# Side-chain changes in a minibinder for a fungal N-terminal domain

The site posed a problem of mixed chemistry: its helices presented small alanines and glycines, bulky hydrophobic groups, histidines and charged residues, all of which a binder had to accommodate together. The target was the fungal N-terminal domain-containing protein from Hermanssonia centrifuga, and the binder was a 71-residue minibinder that met it with two helices. All structures and effects described here are predictions from a structural model, plausible but unverified by experiment.

Target sequence: MADGASAIIGIVAFGLHAVHKVYEVVDSIKDAPADILALKHDAKQVGSLLLQLQQSGVLDSGVAPPSVDLAMLMKIFEDALSQVELFIDKVAEDRRDGEIRVWKLQWFLKNGRCNKLRESLASLKISIIAIVAAYTSYVYRF

Starting binder: SARRQRAADERAHRLAKRNNRLGRRYFESLDRDGPSPETARAARRARRFFRRSSPIIRPSLRRQARIPGAQ

Predicted structure:
């Protein structure tokens, strides 16, 4: 039975989904404001980090370093997914009328939700870097 | 019940690995070709698979996050 290694792989799947959806939605917005375009950049950075984590092969080790707090990691990734779903609900799924989407983008910006989503993406970046560091320290310890 | 839970966790693990492969293919296509029809197809495939698989993956993940190392 996998101990924590399976959990980390599953968490990565949630992270990839979150940033994939943010990137797609923002990329589909014509003339998106700069603060919204920053979300696309953040999502790409997180996606690139997750890709590097996968390509490193550390997830194939079958080991979860003891320093990885799985409960905290799961909360960070679930909170990020929640913020992404809120963004999608407010911006992407009601796209039949361009005026409505523009109005919802302005609401999203004015209610601080863009900043909250960016904070969630930044937390993902930090968490992924911490996962890489934990694996690097654990592997070289042997 | 422990046998069934272990089997469910193994299935969730395989589905999570598949999600990671599809997500990788999407971002690789995006890096290589930008927003293209191929990238759009990769995106839809990844999104559809996640939607189908997340109800199986999420409970397994929550179990492991609460009780690390449990079988």
């Amino acid at each position: 039975m996998a101990d924590g290694a399976s959990a980390i792989i599953g968490i990565v799947a949630f992270g990839l989904h979150a940033v994939h959806k943010v990137y797609e939605v923002v990329d589909s917005i014509k003339d998106a404001p700069a603060d919204i375009l920053a979300l696309k950049h953040d999502a790409k950075q997180v996606g690139s980090l997750l890709l590097q984590l996968q390509q490193s092969g550390v997830l194939d080790s079958g080991v979860a370093p003891p320093s990885v707090d799985l409960a905290m990691l799961m909360k960070i990734f679930e909170d990020a997914l929640s913020q992404v779903e809120l963004f999608i609900d407010k911006v992407a799924e009601d796209r039949r009328d361009g005026e409505i989407r523009v109005w919802k983008l302005q609401w999203f910006l004015k209610n601080g939700r863009c900043n909250k989503l960016r904070e969630s993406l930044a937390s993902l970046k930090i968490s992924i870097i911490a996962i890489v560091a934990a694996y690097t320290s654990y592997v070289y310890r042997f | 019940s422990a046998r069934r839970q272990r089997a469910a966790d193994e299935r969730a693990h395989r589905l999570a690995k598949r999600n990671n492969r599809l997500g990788r293919r999407y971002f690789e296509s995006l890096d290589r070709d930008g927003p293209s029809p191929e990238t759009a197809r990769a995106a839809r495939r990844a999104r559809r698979f996640f939607r189908r698989s997340s109800p199986i993956i999420r409970p397994s993940l929550r179990r492991q996050a609460r009780i690390p190392g449990a079988q």

Each trial was made on, and compared with, the best design so far, called the baseline.

## Trial 1: Gln64Leu

According to the structural model, Gln64Leu decreased binding. Gln64, in the binder's second helix, had rested against target Ala7 and hydrogen-bonded to its backbone. Leucine's side chain cannot make that bond, which may have mattered in this background. The variant had no reliable placement and was dropped.

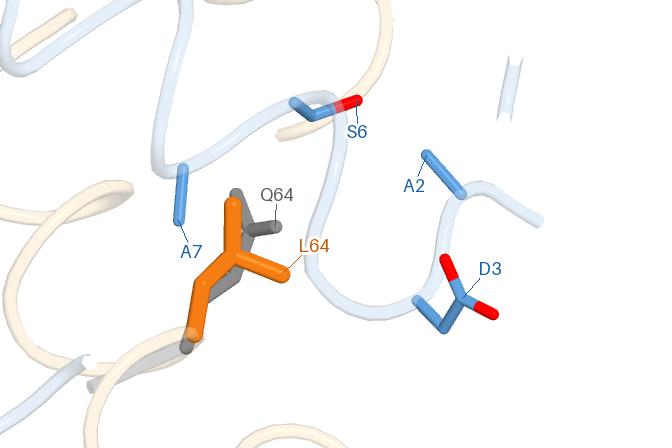
Gln64Leu overlaid on the earlier pose near target Asp3, Ser6 and Ala7, with the old side chain gray, the new one orange and target residues blue. The close-ups each come from a single predicted structure, whose polar contacts are dashed; the text goes by what most predictions agree on, which may be fewer bonds.

## Trial 2: Ala43His/Arg62Lys

The predicted affinity of Ala43His/Arg62Lys was far lower than the baseline's. In the second helix, Ala43 had touched target His20 and hydrogen-bonded to it through its own backbone, while Arg62 had formed a salt bridge with target Glu78. Lysine preserved the charge, so crowding by histidine seemed the likelier cause, though the two were not separated. No dependable complex emerged, and neither change was kept.

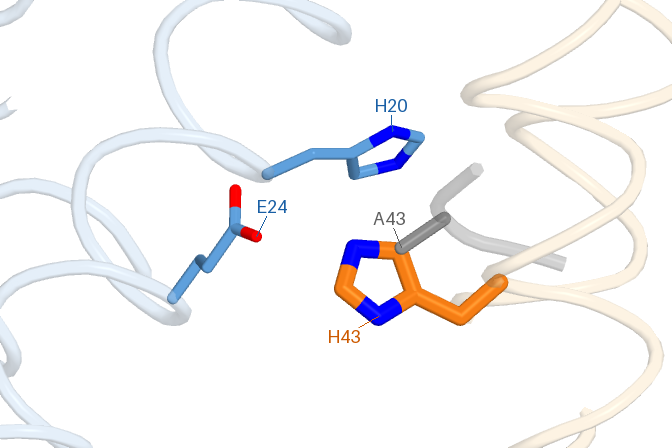
Ala43His beside target His20 and Glu24.

## Trial 3: Ala43Pro

What Ala43Pro did, basically, was reduce predicted binding sharply. Proline lacks the backbone NH that a helix needs and adds a rigid ring, so it probably disturbed the close approach to target His20. The binder's position became uncertain, and alanine stayed.

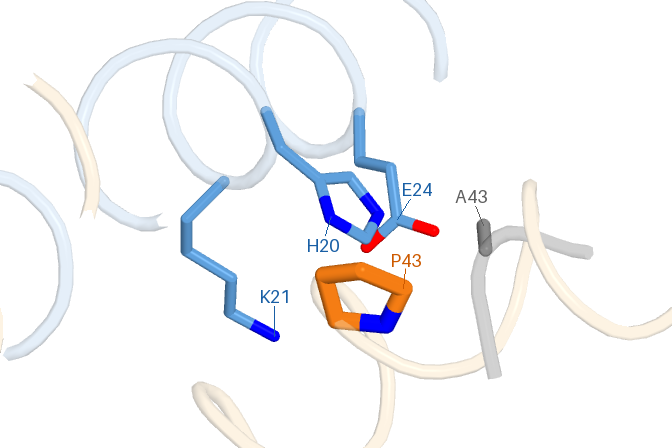
Ala43Pro overlaid on the earlier pose near target His20, Lys21 and Glu24.

## Trial 4: Ala43Gly

The change modeled here was Ala43Gly, and it appeared to enhance binding. Glycine gave up the backbone hydrogen bond and only grazed target His20 and Glu24. However, binder Arg47 now lay against His20, and binder Glu28 hydrogen-bonded to target Gln55. Removing the methyl group may have let the helices settle more comfortably. This variant became the baseline.

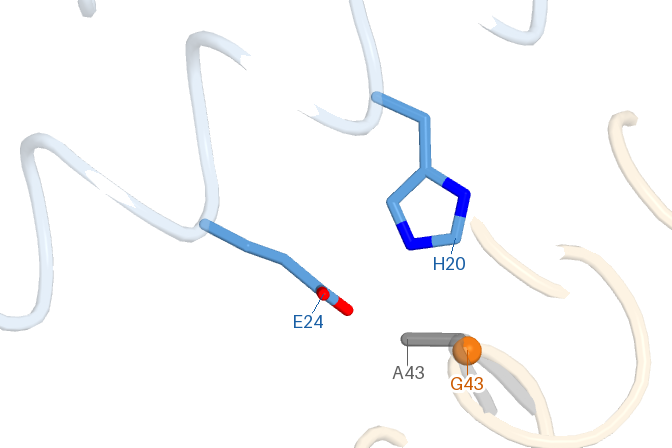
Ala43Gly beside target His20 and Glu24.

## Trial 5: Ala46Ile

In the structural model, Ala46Ile left binding about the same. One turn along from binder Gly43, isoleucine turned a glancing touch on target His20 into real packing, and Gly43 gained a backbone hydrogen bond to that histidine. Binder Arg47 lost its hold on the same ring, so the contacts seemed to have been traded. The change was not kept.

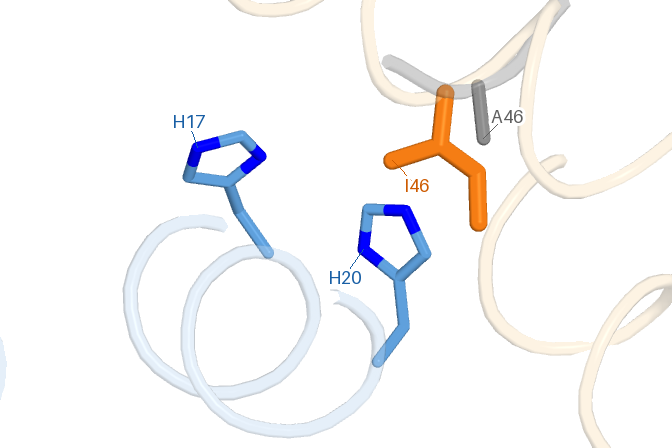
Ala46Ile beside target His17 and His20.

## Trial 6: Gly43Ile

The Gly43Ile variant's computed affinity fell far below the baseline's, and it found no convincing placement. A branched side chain probably could not fit where glycine had skirted target His20 and Glu24. With the histidine and proline results, this suggested a tight space, and glycine stayed.

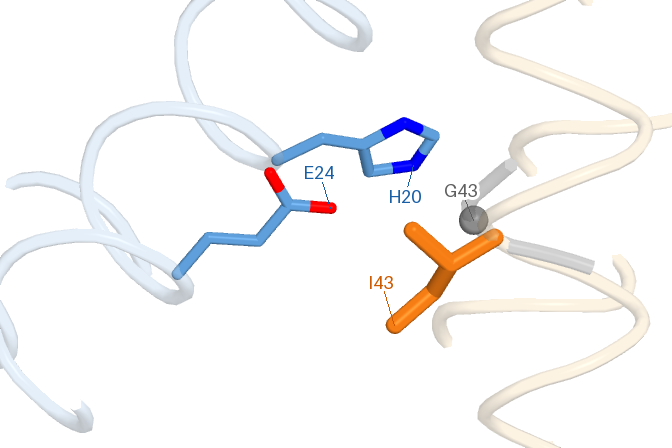
Gly43Ile beside target His20 and Glu24.

## Trial 7: Ser54Lys

Ser54Lys essentially left predicted binding as it was. Ser54, in the second helix, had made no lasting contact, whereas lysine reached target Phe14. Its long hydrocarbon stem can lie against an aromatic ring, but several binder residues already covered this one, perhaps leaving little to gain. The baseline stood.

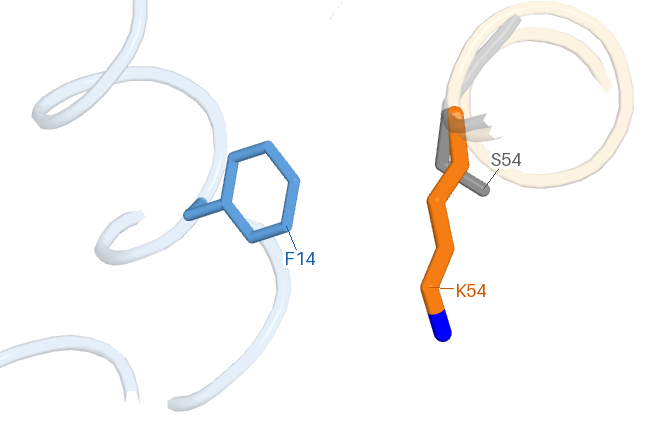
Ser54Lys beside target Phe14.

## Trial 8: Ser54Lys/Gln64Leu

Modeled together, Ser54Lys and Gln64Leu appeared to enhance binding. Lys54 only brushed target Leu81, Leu64 exchanged the glutamine's contacts with target Ala7 for packing against Asp3, and binder Ile57 came away from target Phe14. These contacts did not explain the gain. Neither change had helped alone, although leucine had been tried before Gly43 was present, so the effect seemed to depend on context. Both were carried forward.

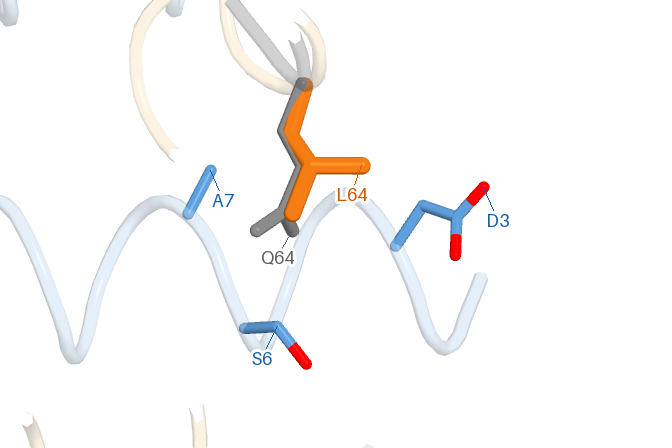
Gln64Leu beside target Asp3, Ser6 and Ala7.

## Trial 9: Arg11Leu/Arg18Glu/Gly23Tyr

According to the model, Arg11Leu/Arg18Glu/Gly23Tyr increased binding. All three lay in the first helix, where positions 11 and 18 made no sustained target contact before or after. Gly23 had hardly reached target Leu16, but tyrosine packed against Leu16, His17 and His20 and hydrogen-bonded to His17. An aromatic ring with a hydroxyl suits such a partly polar patch.

Nearby, binder Asn19 gained packing and a hydrogen bond to the backbone of target Ala13, and binder Asn20 now bonded to target Gln54 through its side chain instead of its backbone. Binder Tyr26 lost contact with target Glu24, and binder Phe27 with Leu16. Tyrosine was the most visible contributor, but no trial isolated it, and the other changes also lowered the binder's positive charge. All three entered the baseline.

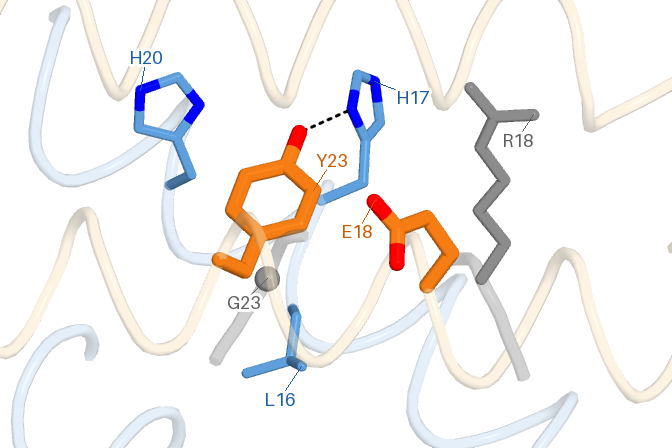
Gly23Tyr and Arg18Glu, shown with target Leu16, His17 and His20.

## Trial 10: Tyr26Asn/Leu64Asn

Predicted affinity for Tyr26Asn/Leu64Asn was much lower than the baseline's. Binder Tyr26 had covered target His20, and Leu64 had lain against target Asp3 and Ser6. Small polar amides probably replaced that packing poorly, though either could have been responsible. The variant could not be placed with confidence and was discarded.

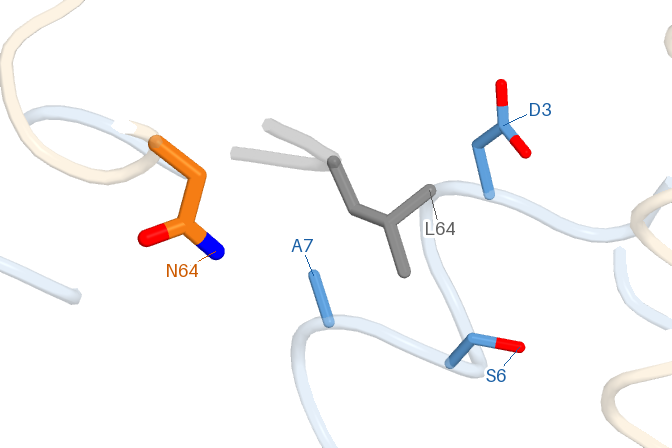
Leu64Asn overlaid on the earlier pose near target Asp3, Ser6 and Ala7.

## Trial 11: Arg24Lys

What Arg24Lys did was cut predicted binding severely, leaving no trustworthy pose. Arg24, in the first helix, had packed against target Leu51 and Gln55. Since lysine retained the charge, arginine's longer reach and flat guanidinium group were probably what counted. Arginine stayed.

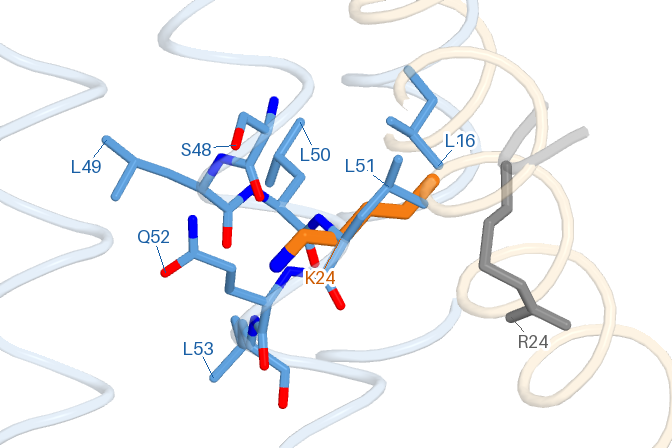
Arg24Lys overlaid on the earlier pose near target Leu16 and the stretch from Ser48 to Leu53.

## Trial 12: Phe50Met/Arg58Lys

The pair modeled next, Phe50Met/Arg58Lys, appeared to impair binding. In the second helix, methionine kept the phenylalanine's contacts with target Phe14 and His17 and added Ala13, while lysine lay against Phe14 as arginine had. Binder Phe27, Arg47 and Leu61 also picked up target Leu16, His20 and Gly10, respectively. The added contacts did not account for the decline; perhaps a flexible chain served less well than a rigid ring. Neither change was kept.

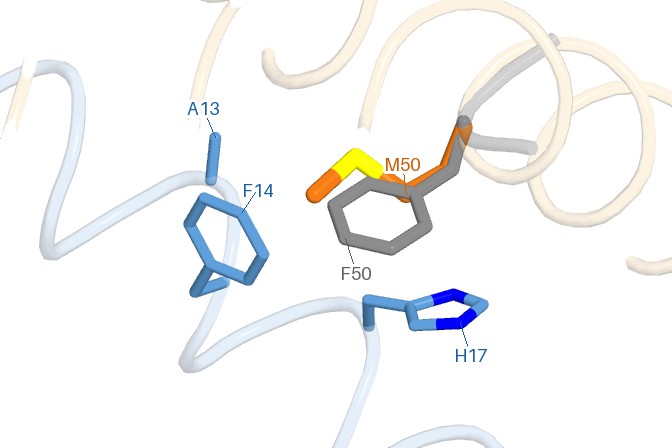
Phe50Met beside target Ala13, Phe14 and His17.

## Trial 13: Arg24Lys/Leu64Ile/Ile67Val

The model indicated that Arg24Lys/Leu64Ile/Ile67Val greatly decreased binding, with no settled pose. Isoleucine moved the branch point of the side chain facing target Asp3 and Ser6, and valine shortened the binder loop residue resting on target Met74. Arg24Lys had been very damaging alone, so little could be inferred about its companions. The baseline stood.

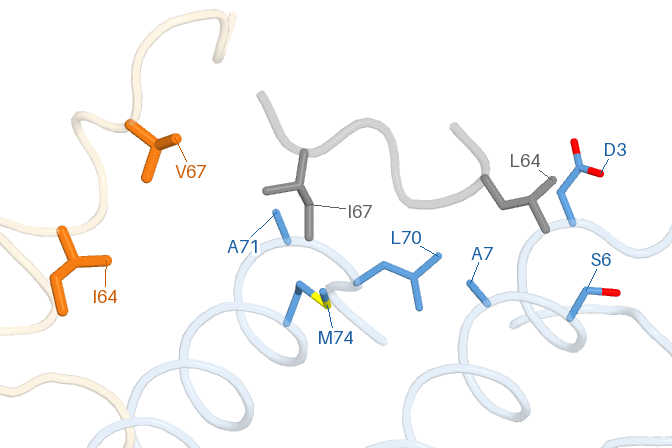
Leu64Ile and Ile67Val overlaid on the earlier pose near target Asp3, Ser6, Ala7 and Met74.

## Trial 14: Phe50Ile

The Phe50Ile variant's modeled affinity was far below the baseline's. Isoleucine still touched target His17 but no longer reached Phe14. Binder Phe27 left target His20 for Leu16, and neither a new hydrogen bond from binder Tyr23 to His20 nor packing of binder Leu61 on target Gly10 compensated. Position 50 seemed to need a shape that spanned both target rings, and phenylalanine stayed.

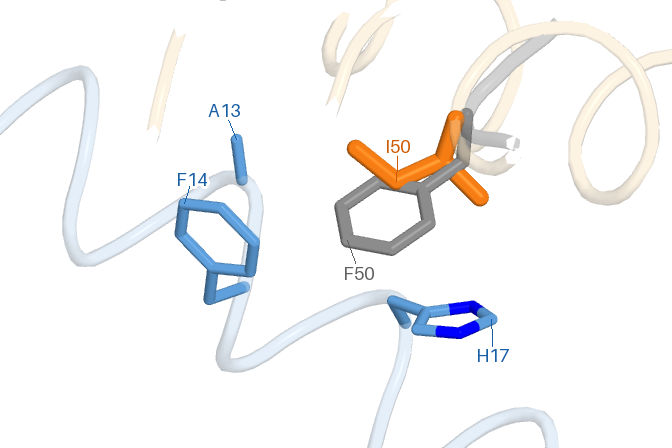
Phe50Ile beside target Ala13, Phe14 and His17.

## Trial 15: Gly43Glu/Arg47Ile/Ile57Leu

Gly43Glu/Arg47Ile/Ile57Leu reduced predicted binding heavily, and no reliable complex formed. Glutamate put bulk and negative charge near target His20 and Glu24, while isoleucine removed Arg47's salt bridge to Glu24. Leucine reshaped position 57, which by then was back against target Phe14. The first two looked the more disruptive, but their shares were unknown. None was kept.

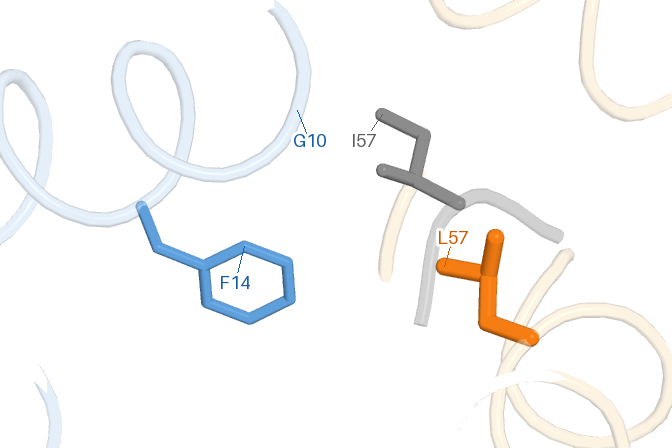
Ile57Leu overlaid on the earlier pose near target Gly10 and Phe14.

## Trial 16: Phe27Leu/Phe50Trp

When Phe27Leu/Phe50Trp was modeled, it appeared to impair binding greatly. In the first helix, leucine kept target Leu51 but traded Val19 and His20 for target Tyr23 and Gly47. Tryptophan retained target Phe14 and His17, added Ala13 and hydrogen-bonded to His17. Although binder Tyr23 gained a bond to His20, binder Asn19 lost Ala13 and Ile57 lost Phe14. The larger ring may have displaced its neighbors, or leucine may have filled its site poorly. Both were dropped.

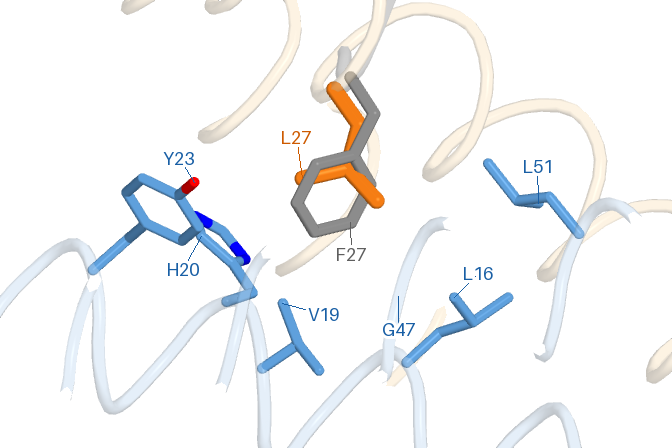
Phe27Leu among target Leu16, Val19, His20, Tyr23, Gly47 and Leu51.

## Trial 17: Tyr26Phe/Ile67Arg

According to the model, Tyr26Phe/Ile67Arg strongly decreased binding and left the placement unresolved. Phenylalanine removed only a hydroxyl from the ring against target His20, whereas arginine put a charge where isoleucine had met hydrophobic Met74. The latter seemed the harsher change, but it was not tested alone. The baseline stood.

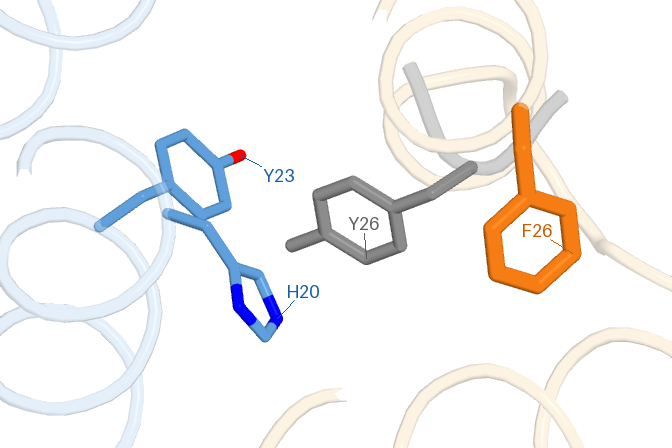
Tyr26Phe overlaid on the earlier pose near target His20 and Tyr23.

## Trial 18: Asn20Thr/Tyr23Ile

The expected affinity of Asn20Thr/Tyr23Ile was far lower than the baseline's, and its pose was doubtful. Binder Asn20 had hydrogen-bonded to target Gln54 and the Ile9 backbone while packing on Ala13 and Leu16. Threonine probably could not span those partners, and isoleucine could not reproduce binder Tyr23's bond to target His17. Either loss might have sufficed, and neither change was kept.

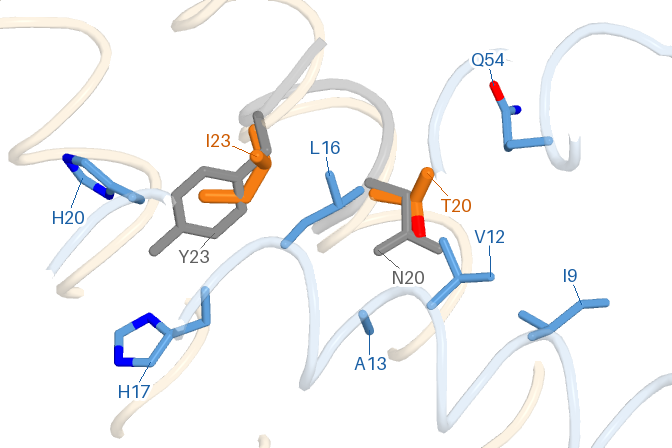
Asn20Thr and Tyr23Ile among target Ile9, Ala13, Leu16, His17, His20 and Gln54.

## Trial 19: Ile67Tyr

What Ile67Tyr did, basically, was lower predicted binding by a wide margin, leaving no credible placement. A large ring with a polar tip replaced the compact loop residue on target Met74. Valine and arginine had also appeared here only in much poorer variants, suggesting a fairly exact aliphatic fit. Isoleucine stayed.

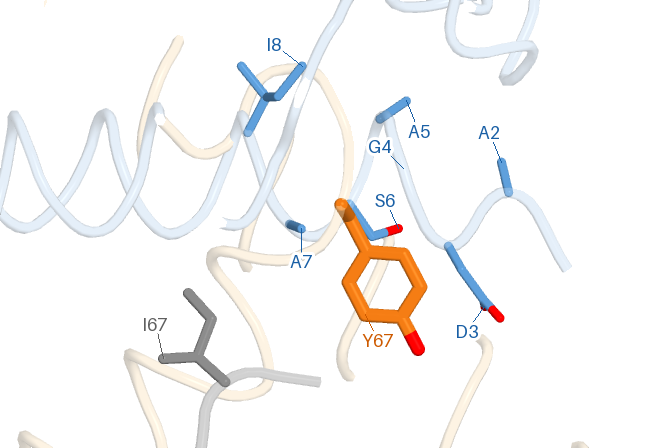
Ile67Tyr overlaid on the earlier pose near target Ala2 through Ile8.

## The resulting design

The best design came from trial 9 and carried Arg11Leu/Arg18Glu/Gly23Tyr/Ala43Gly/Ser54Lys/Gln64Leu. It was predicted to bind far better than the starting design, with a confidently modeled interface.

Final binder: SARRQRAADELAHRLAKENNRLYRRYFESLDRDGPSPETARAGRRARRFFRRSKPIIRPSLRRLARIPGAQ

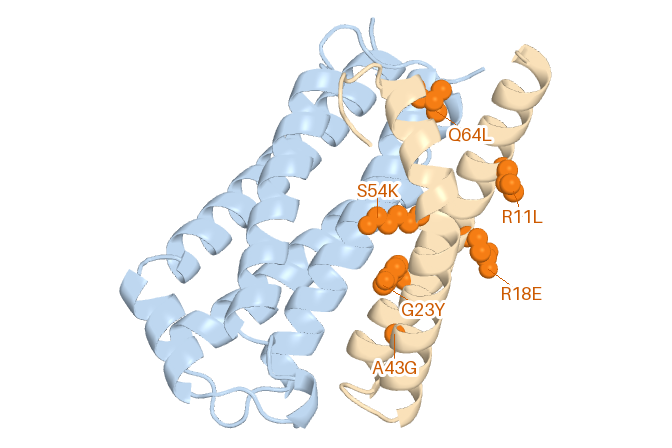
The whole final complex, with the target pale blue, the binder pale orange and side chains that differ from the start as orange spheres.

## What this target wants from a binder

The predictions favored aromatic rings around the target's histidines: binder Tyr23, Tyr26 and Phe27 against His20, and Phe50 spanning His17 and Phe14. Binder Lys54, Ile57, Arg58 and Leu61 completed the cover of Phe14, while aliphatic Leu61 and Ile67 met target Met74. Leu64 suited target Asp3 and Ser6, but was favored only alongside Gly43 and Lys54.

Polar anchors framed this packing. Binder His13 bonded to target Ser6, Asn19 and Asn20 to the target backbone, and Asp31 and Arg47 paired with target Lys44 and Glu24. Position 24 favored arginine against target Leu51 and Gln55, and position 43 favored the smallest residue available.

The clearest things to avoid were bulk or proline at 43, lysine at 24, isoleucine at 50 and tyrosine at 67. Extra contacts alone did not reliably improve predicted binding, and even a change that preserved charge could undo the modeled fit.